# A nanobody against a Nitrospirota plasmid stabilization protein

The starting design is a nanobody (VHH) that lies against a mostly helical face of its target, a plasmid stabilization protein from Nitrospirota. Every structure and change in binding described here is predicted, not measured.

Target sequence: MLKLKLEKSFVRKISKIIKHSSAIEDKLSKTFNLLQQDPFNPLLKTHPLAGFLKGLYSCSLTHNIRIVFKLNNDIVHLVNIGTHDEVYKKIL

Starting design: QVQLVESGGGMVQPGGSLRLSCAASGFTINNAGMSWVRRAPGKGPEWVSYIFKNVNVTLYADSVKGRFTISRDNAKNTLYLQMNSLKPEDTALYYCARRGSSDSPLDYWGQGTQVTVSS

Backbone model:
């Protein structure tokens, strides 16, 4: 299984999100397990990002919330979470 | 019936270590997100640490990051907080709490265990 490393920006955002929604917390737990097993599991709908975000991937948490991550060896680095506009407009 | 019982508190000098335990009954601890929360004298509750259900993903407040470690032992149905490099500002009543619904994000709390860090 791959290891997850949650970057500071990701931790800050999910701390706020789970405070307000147990449904999102459940989806996070399931998504974390899928990412550890296989970041390219079809359920994640993972795709590579381009431009300034080249080298990163995006996967689906909900229909409107995405997680941005980087793969390095056996580590999945979780870098950002938010709506499409939020994750693509803000650079780490 | 859901019950959370904290233990392991005590008095320790600055730089010392303590390990808090939270024994859970009435539910399987791995099936719920769990928190440590502390309340210092004269202050409101301060979130300390969180562990997600069904996965060993952990979160920490900036004030404790690198010094505290949350974990759980599913066989003993128990949550832990390992506290190292303790400081006087860590003095507080420490509670474990279970993640609830959106309307009640922390729905069950223990009675707390006192941690006192003084020279």
């Amino acid at each position: 299984m791959l290891k997850l490393k949650l970057e500071k920006s990701f931790v800050r955002k999910i701390s706020k999100i789970i405070k307000h929604s147990s449904a999102i917390e459940d989806k996070l737990s399931k998504t974390f397990n899928l990412l550890q097993q296989d970041p390219f599991n079809p359920l994640l709908k993972t795709h590579p990002l381009a431009g300034f975000l080249k080298g990163l991937y995006s996967c689906s948490l909900t229909h409107n919330i995405r997680i941005v991550f980087k793969l390095n060896n056996d580590i999945v680095h979780l870098v950002n979470i938010g709506t499409h506009d939020e994750v693509y407009k803000k650079i780490l | 019936q859901v019950q959370l019982v904290e233990s392991g508190g005590g008095m320790v000098q600055p730089g010392g270590s303590l390990r808090l335990s939270c024994a859970a009954s009435g539910f399987t601890i791995n099936n719920a997100g769990m928190s440590w929360v502390r309340r210092a004298p004269g202050k409101g509750p301060e979130w300390v640490s969180y562990i997600f259900k069904n996965v060993n993903v952990t979160l920490y407040a900036d004030s404790v990051k690198g010094r505290f470690t949350i974990s759980r032992d599913n066989a003993k149905n128990t949550l832990y907080l390992q506290m190292n490099s303790l400081k006087p500002e860590d003095t507080a009543l420490y509670y474990c709490a279970r993640r609830g619904s959106s309307d009640s994000p922390l729905d069950y709390w223990g009675q707390g265990t006192q941690v006192t860090v003084s020279s």

Residues are numbered sequentially along each chain, not by an antibody scheme. In the binder's CDR2 loop, F52, V55, V57 and L59 cover a hydrophobic patch formed by target L6, V11, I14, I18, L28 and F32. Binder Y50 hydrogen-bonds to target E25, and binder K53 forms a salt bridge with target D26. From CDR3, R99 hydrogen-bonds to the target backbone at I18 and S21, while binder S102 meets target S22.

Each round edits the working design, meaning the best so far, and is compared with it.

## The CDR2 and CDR3 loops

Round 1. What happens when the binder takes K53R and V55M, both in CDR2?

Prediction: The pair is predicted to bind far worse and is dropped. Binder K53 pairs with target D26 and makes a backbone hydrogen bond to target S29, while binder V55 rests against target F32 and N33. The variant cannot be placed reliably, so its contacts are unknown. Both edits keep the chemical character but add size, which suggests limited room at one site or both.

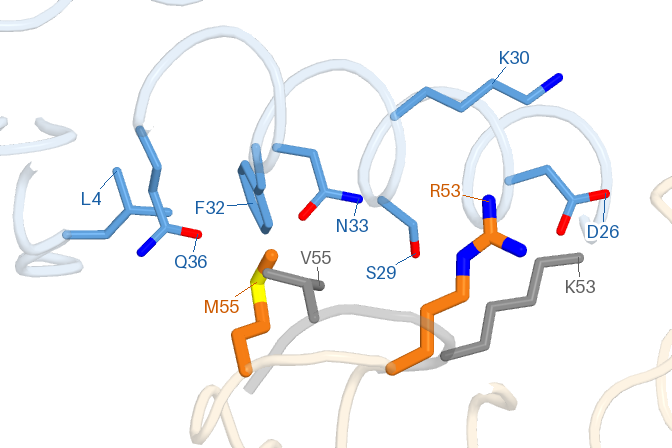
V55M and K53R near target D26, S29, F32 and N33, with old side chains in gray, new ones in orange and target residues in blue. Only one of the repeated predictions is pictured each time, with dashes for its possible hydrogen bonds; the text goes by what most predictions agree on, which may be fewer bonds.

Round 2. How does the binder fare with F52V in CDR2 and S102L in CDR3?

Prediction: It ranks far worse, and neither edit is kept. The ring of binder F52 lies among target I14, I18, E25, L28 and F32, and binder S102 makes a backbone hydrogen bond to target S22. No dependable pose emerges after the edits. Valine probably leaves much of the ring's space empty, although the leucine may share the blame.

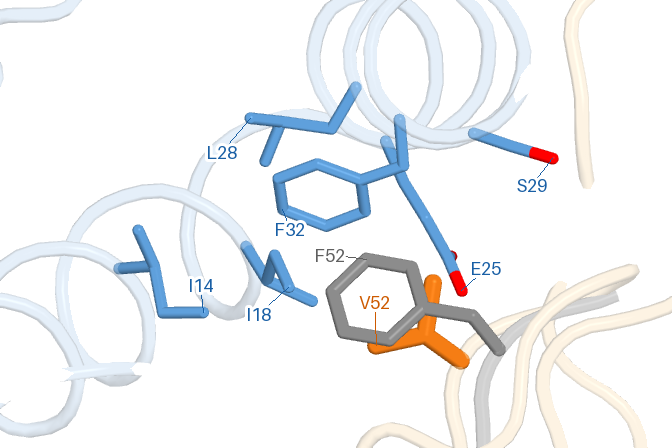
F52V among target I14, I18, E25, L28 and F32.

Round 3. What follows from N56D in CDR2 together with D103S in CDR3?

Prediction: The variant ranks about the same, so the working design stays. Neither binder position holds a steady contact with the target before or after. One negative charge is added and another removed, apparently too far from the target to matter.

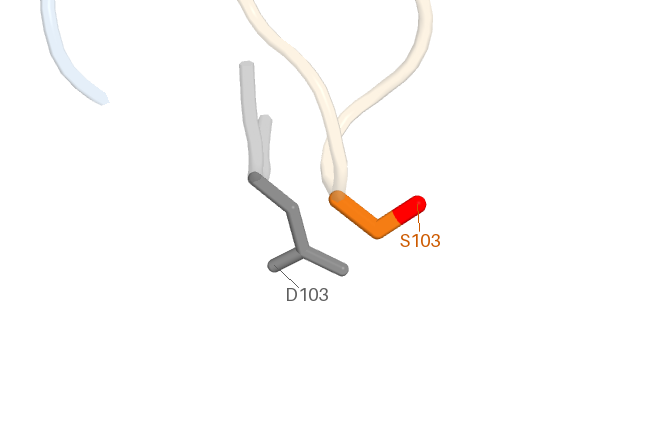
D103S, with no target residue close enough to be drawn.

Round 4. What does D103S do alone?

Prediction: Predicted binding is essentially unchanged, and the edit is not kept. Neither aspartate nor serine at binder position 103 engages the target steadily. This makes it unlikely that round 3 hides two large, opposing effects.

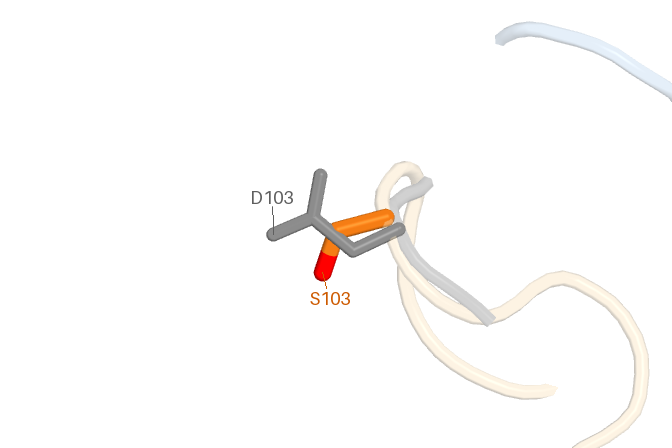
The binder's D103S edit, with no target residue near enough to show.

Round 5. What is the effect of V55L in CDR2 with P105E in CDR3?

Prediction: The calculation strongly disfavors the pair, which is discarded. Binder V55 sits against target F32 and N33, binder P105 only grazes target K19, and the variant has no trustworthy placement. As in round 1, a longer side chain at position 55 may crowd the target helix. Replacing proline could also loosen CDR3.

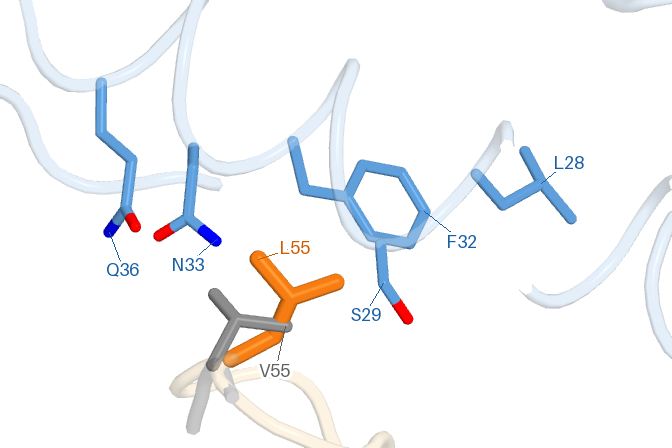
V55L, laid onto the earlier design's pose, beside target L28, S29, F32, N33 and Q36.

Round 6. How does the binder respond to F52Y?

Prediction: This single edit is predicted to weaken binding greatly, so F52 stays. Phenylalanine lies in a largely nonpolar site lined by target I14, I18, L28 and F32, whereas the tyrosine variant finds no convincing pose. The only difference is a hydroxyl group, which probably lacks either room or a hydrogen-bond partner.

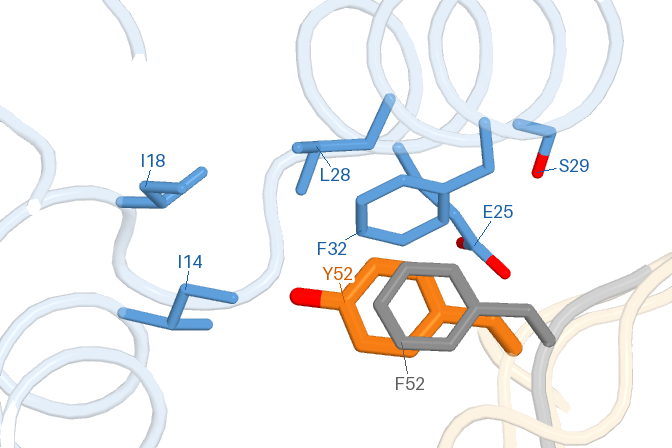
F52Y with target I14, I18, E25, L28 and F32.

Round 7. What about F52L and L59R, both in CDR2?

Prediction: The variant comes out far behind and is set aside. Binder F52 occupies the middle of the hydrophobic patch, and binder L59 covers target V11 and I14. With the edits, the binder's position is uncertain. Leucine lacks the ring's broad face, and arginine brings charge to a nonpolar surface, so either could be responsible.

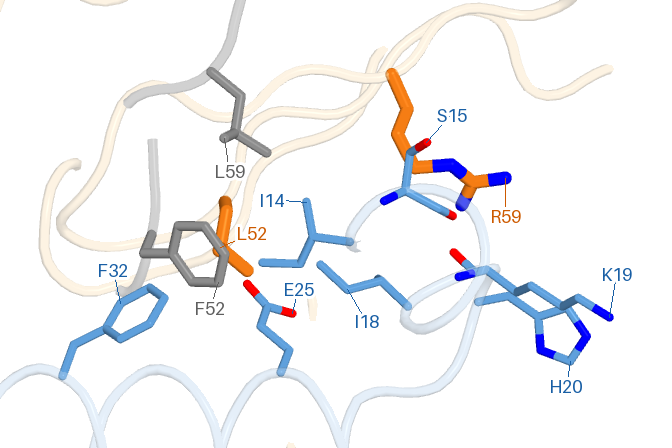
F52L and L59R near target I14, S15, I18, E25 and F32.

## Around target E25

Round 8. What comes of G33S in CDR1 with L106R in CDR3?

Prediction: The pair is predicted to bind better, and both edits enter the working design. Binder G33 only brushes target E25, while the new serine hydrogen-bonds to it. Binder position 106 has no steady target contact as leucine or arginine. The new bond is a tempting explanation, but this round cannot separate the edits.

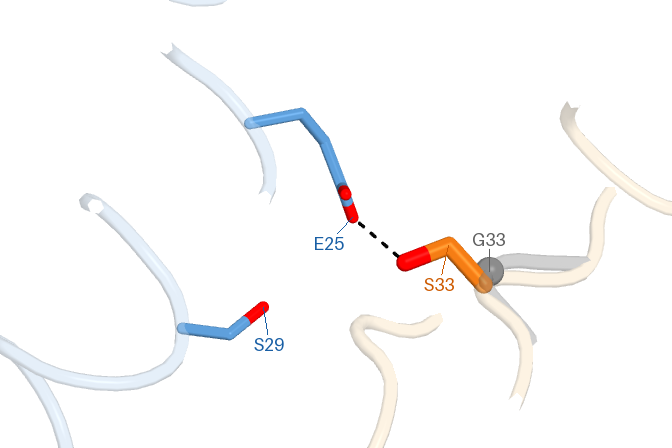
G33S beside target E25 and S29.

Round 9. What if S33G restores the glycine, alongside D103S?

Prediction: The result is about level with the working design, which keeps S33. The serine's hydrogen bond to target E25 disappears, and binder R99 gains a salt bridge to that glutamate. Binder position 103 still makes no steady contact. Either the salt bridge compensates, or the gain in round 8 owes more to L106R, for reasons the contacts do not show.

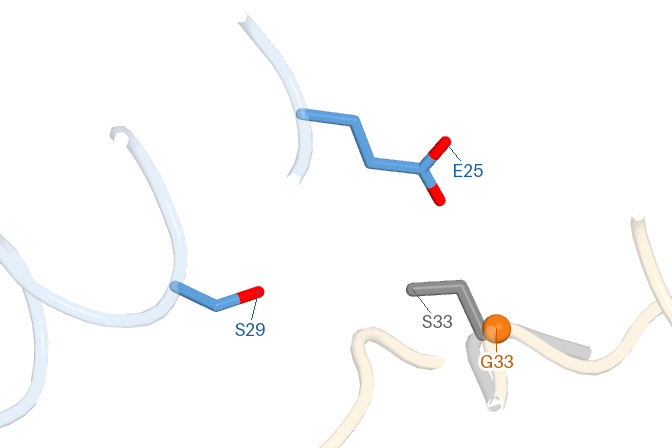
S33G beside target E25 and S29.

Round 10. How does S33G fare when paired with Y50F in CDR2?

Prediction: This combination ranks better and becomes the working design. Binder F50 keeps the tyrosine's contact with target I18 and E25, but binder positions 33 and 50 both lose their hydrogen bonds to that glutamate. Binder R99 forms a salt bridge with it, and binder V55 gains contact with target S29.

Since S33G brings no gain in round 9, Y50F is the likelier cause, though it is not isolated. A glutamate paired with arginine may have little need for a hydroxyl beside nonpolar target I18.

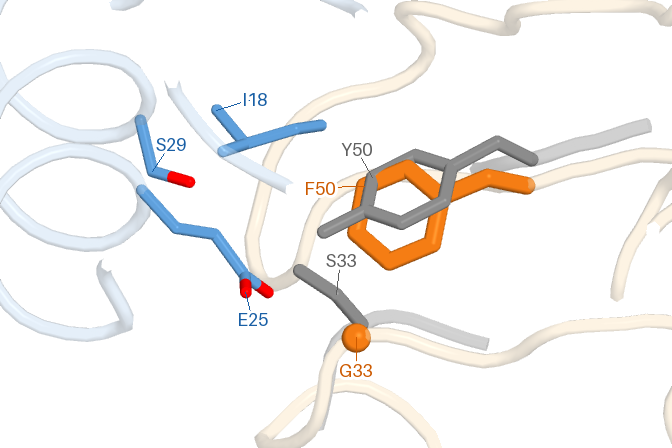
Y50F and S33G with target I18, E25 and S29.

Round 11. What do K53N in CDR2 and R99W in CDR3 do together?

Prediction: They are predicted to weaken binding sharply and are not kept. In the working design, binder K53 pairs with target D26, while binder R99 pairs with target E25 and hydrogen-bonds to the backbone of target I18. The variant has no reliable pose. Removing both positive partners of these neighboring acids is a plausible cause, as is the bulk of tryptophan.

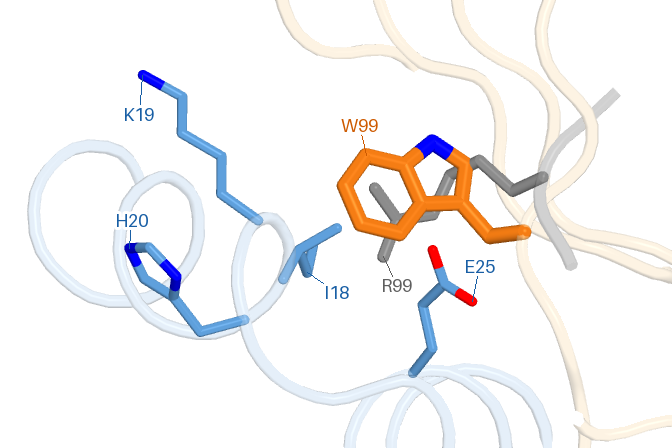
R99W near target I18, K19, H20 and E25.

Round 12. What does G33S do by itself, now that the binder carries F50?

Prediction: The ranking hardly moves, and glycine stays. Serine again hydrogen-bonds to target E25, while binder V55 loses contact with target S29. An added hydrogen bond need not be a net gain, perhaps because both partners must give up water to form it. This casts further doubt on serine as the source of the gain in round 8.

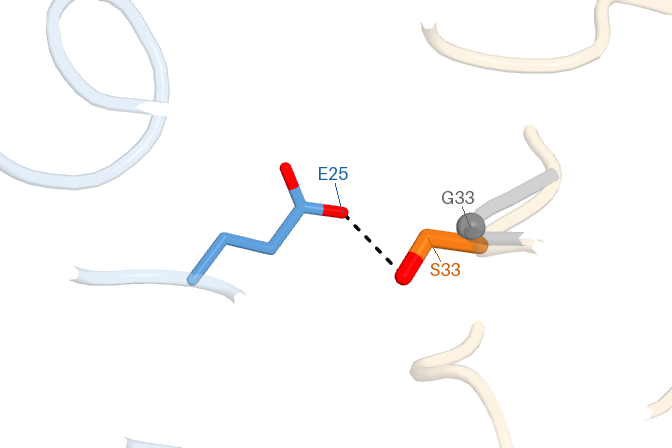
G33S next to target E25.

Round 13. What results from L59G in CDR2 and R99E in CDR3?

Prediction: The variant ranks far worse, leaving the working design as it is. Binder L59 covers target V11 and I14, and binder R99 forms its salt bridge with target E25. The edited binder cannot be positioned with confidence. Glycine removes the nonpolar cover and glutamate would face a like charge, so both edits may cost something.

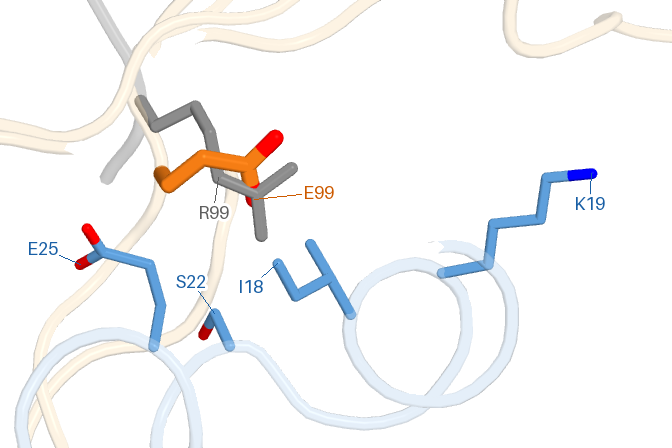
R99E near target I18, K19, S22 and E25.

## The hydrophobic patch and its rim

Round 14. How do G33L in CDR1 and V57W in CDR2 affect the binder?

Prediction: They are heavily disfavored by the calculation and dropped. Binder G33 lies just within reach of target E25, and binder V57 fits against target L6, on a strand, and F32, on a helix. No clear pose is found for the variant. Both edits add considerable volume, so crowding at either site is a reasonable guess.

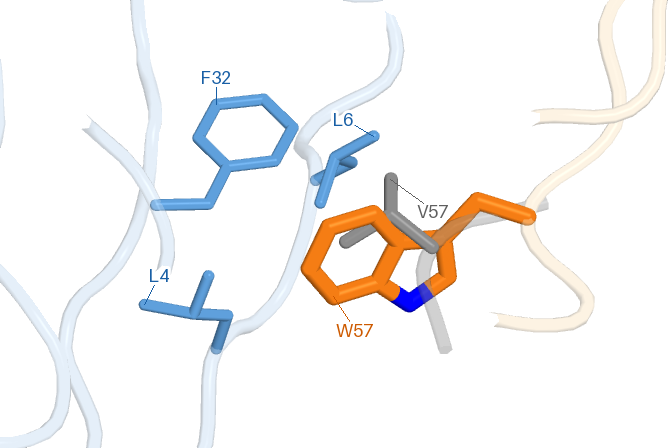
V57W with target L4, L6 and F32.

Round 15. What changes with N54F in CDR2 and S101R in CDR3?

Prediction: Binding is predicted to stay about the same, and neither edit is adopted. Binder N54 makes a backbone hydrogen bond to target N33, whereas phenylalanine makes no steady contact. Binder position 101 only skims target S22 in either form, and binder V55 loses touch with target S29. These rim contacts seem to matter little, unless the edits offset each other.

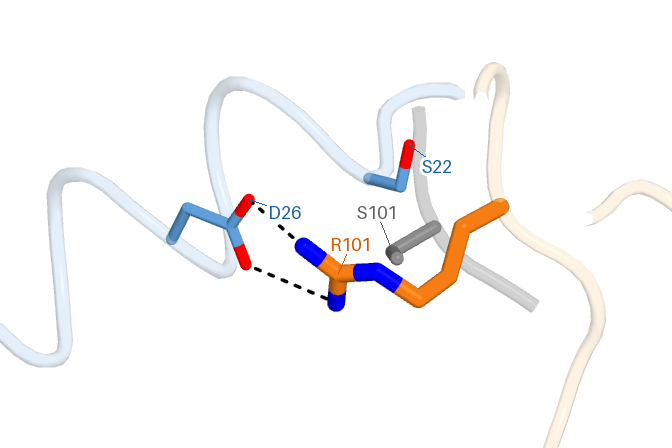
S101R near target S22 and D26.

Round 16. Where do F52P in CDR2 and R99L in CDR3 leave the binder?

Prediction: It comes out far behind, and both edits are discarded. Binder F52 nestles among target I14, E25, L28 and F32, and binder R99 links target E25 with the backbone of target I18. The variant's placement is unresolved. Proline cannot fill the ring's space and may distort CDR2, while leucine cannot form a salt bridge. Either could explain the loss.

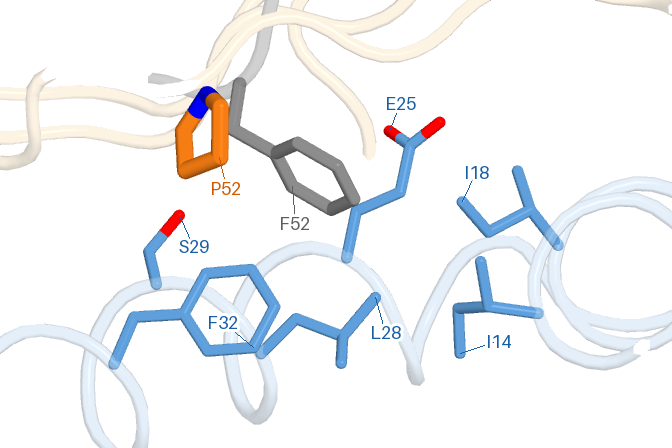
F52P among target I14, I18, E25, L28 and F32.

## Between target I18 and E25

Round 17. What happens with F50Y in CDR2 and S104G in CDR3?

Prediction: The pair is predicted to bind far worse and is not carried forward. Binder Y50 still touches target I18 and trades the phenylalanine's packing against target E25 for a hydrogen bond. Binder R99 gains packing against target I18, and binder position 104 has no steady contact either way.

The direction agrees with round 10 in suggesting that the hydroxyl is unhelpful, but the contacts do not explain the size of the drop. Glycine may contribute by making CDR3 more flexible.

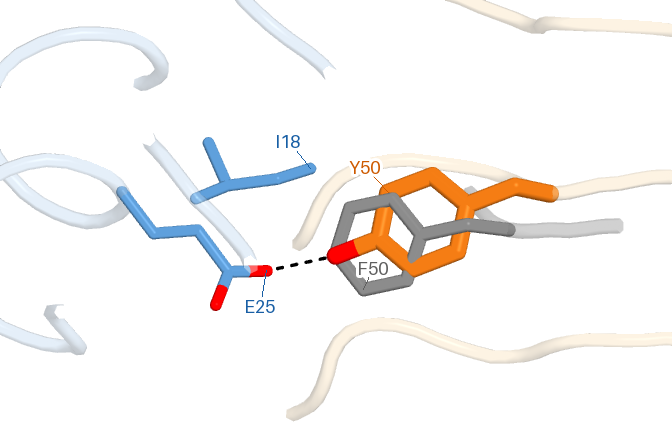
F50Y beside target I18 and E25.

Round 18. What does F50M do alone?

Prediction: The edit is predicted to strengthen binding and joins the working design. Methionine keeps the contact with target I18 and gives up the ring's contact with target E25. Binder S102 gains hydrogen bonding to target D26, including through the backbone, while binder R99 loses its bond to the backbone of target I18. A slimmer, flexible side chain may cover the isoleucine while letting CDR3 settle differently.

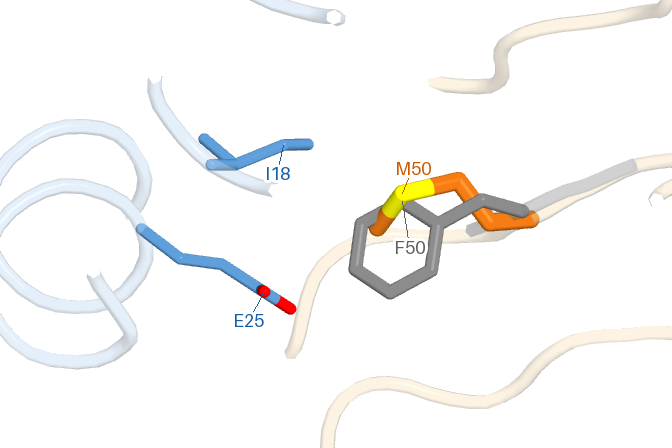
F50M beside target I18 and E25.

## The whole interface

The best design overall comes from round 18: QVQLVESGGGMVQPGGSLRLSCAASGFTINNAGMSWVRRAPGKGPEWVSMIFKNVNVTLYADSVKGRFTISRDNAKNTLYLQMNSLKPEDTALYYCARRGSSDSPRDYWGQGTQVTVSS

It differs from the start by Y50M and L106R, ranks far better, and has a confidently predicted interface.

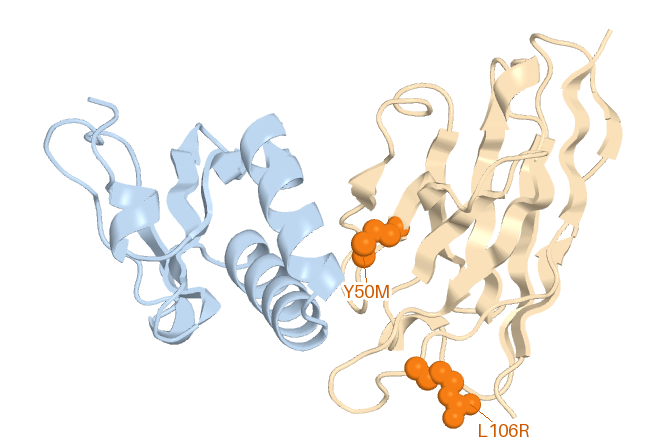
The final complex, with the target in pale blue, the binder in pale orange and the side chains that differ from the start as orange spheres.

The predictions favor a binder that covers the target's hydrophobic patch with closely fitted nonpolar side chains: phenylalanine at binder position 52, valines at 55 and 57, and leucine at 59. At binder position 50, against target I18, they prefer methionine to phenylalanine, and probably both to tyrosine. Beside the patch they favor positive charge, with binder K53 facing target D26 and binder R99 facing target E25, supported by hydrogen bonding from binder S102 to target D26. Glycine and serine both serve at binder position 33, and binder R106 may help without steady contact.

The clearest thing to avoid is a hydroxyl on the ring at binder position 52. On the less direct evidence of paired edits, the predictions also disfavor shrinking that ring, adding bulk at binder positions 33, 55 or 57, removing the nonpolar cover at 59, and leaving the target's E25 and D26 without positive partners.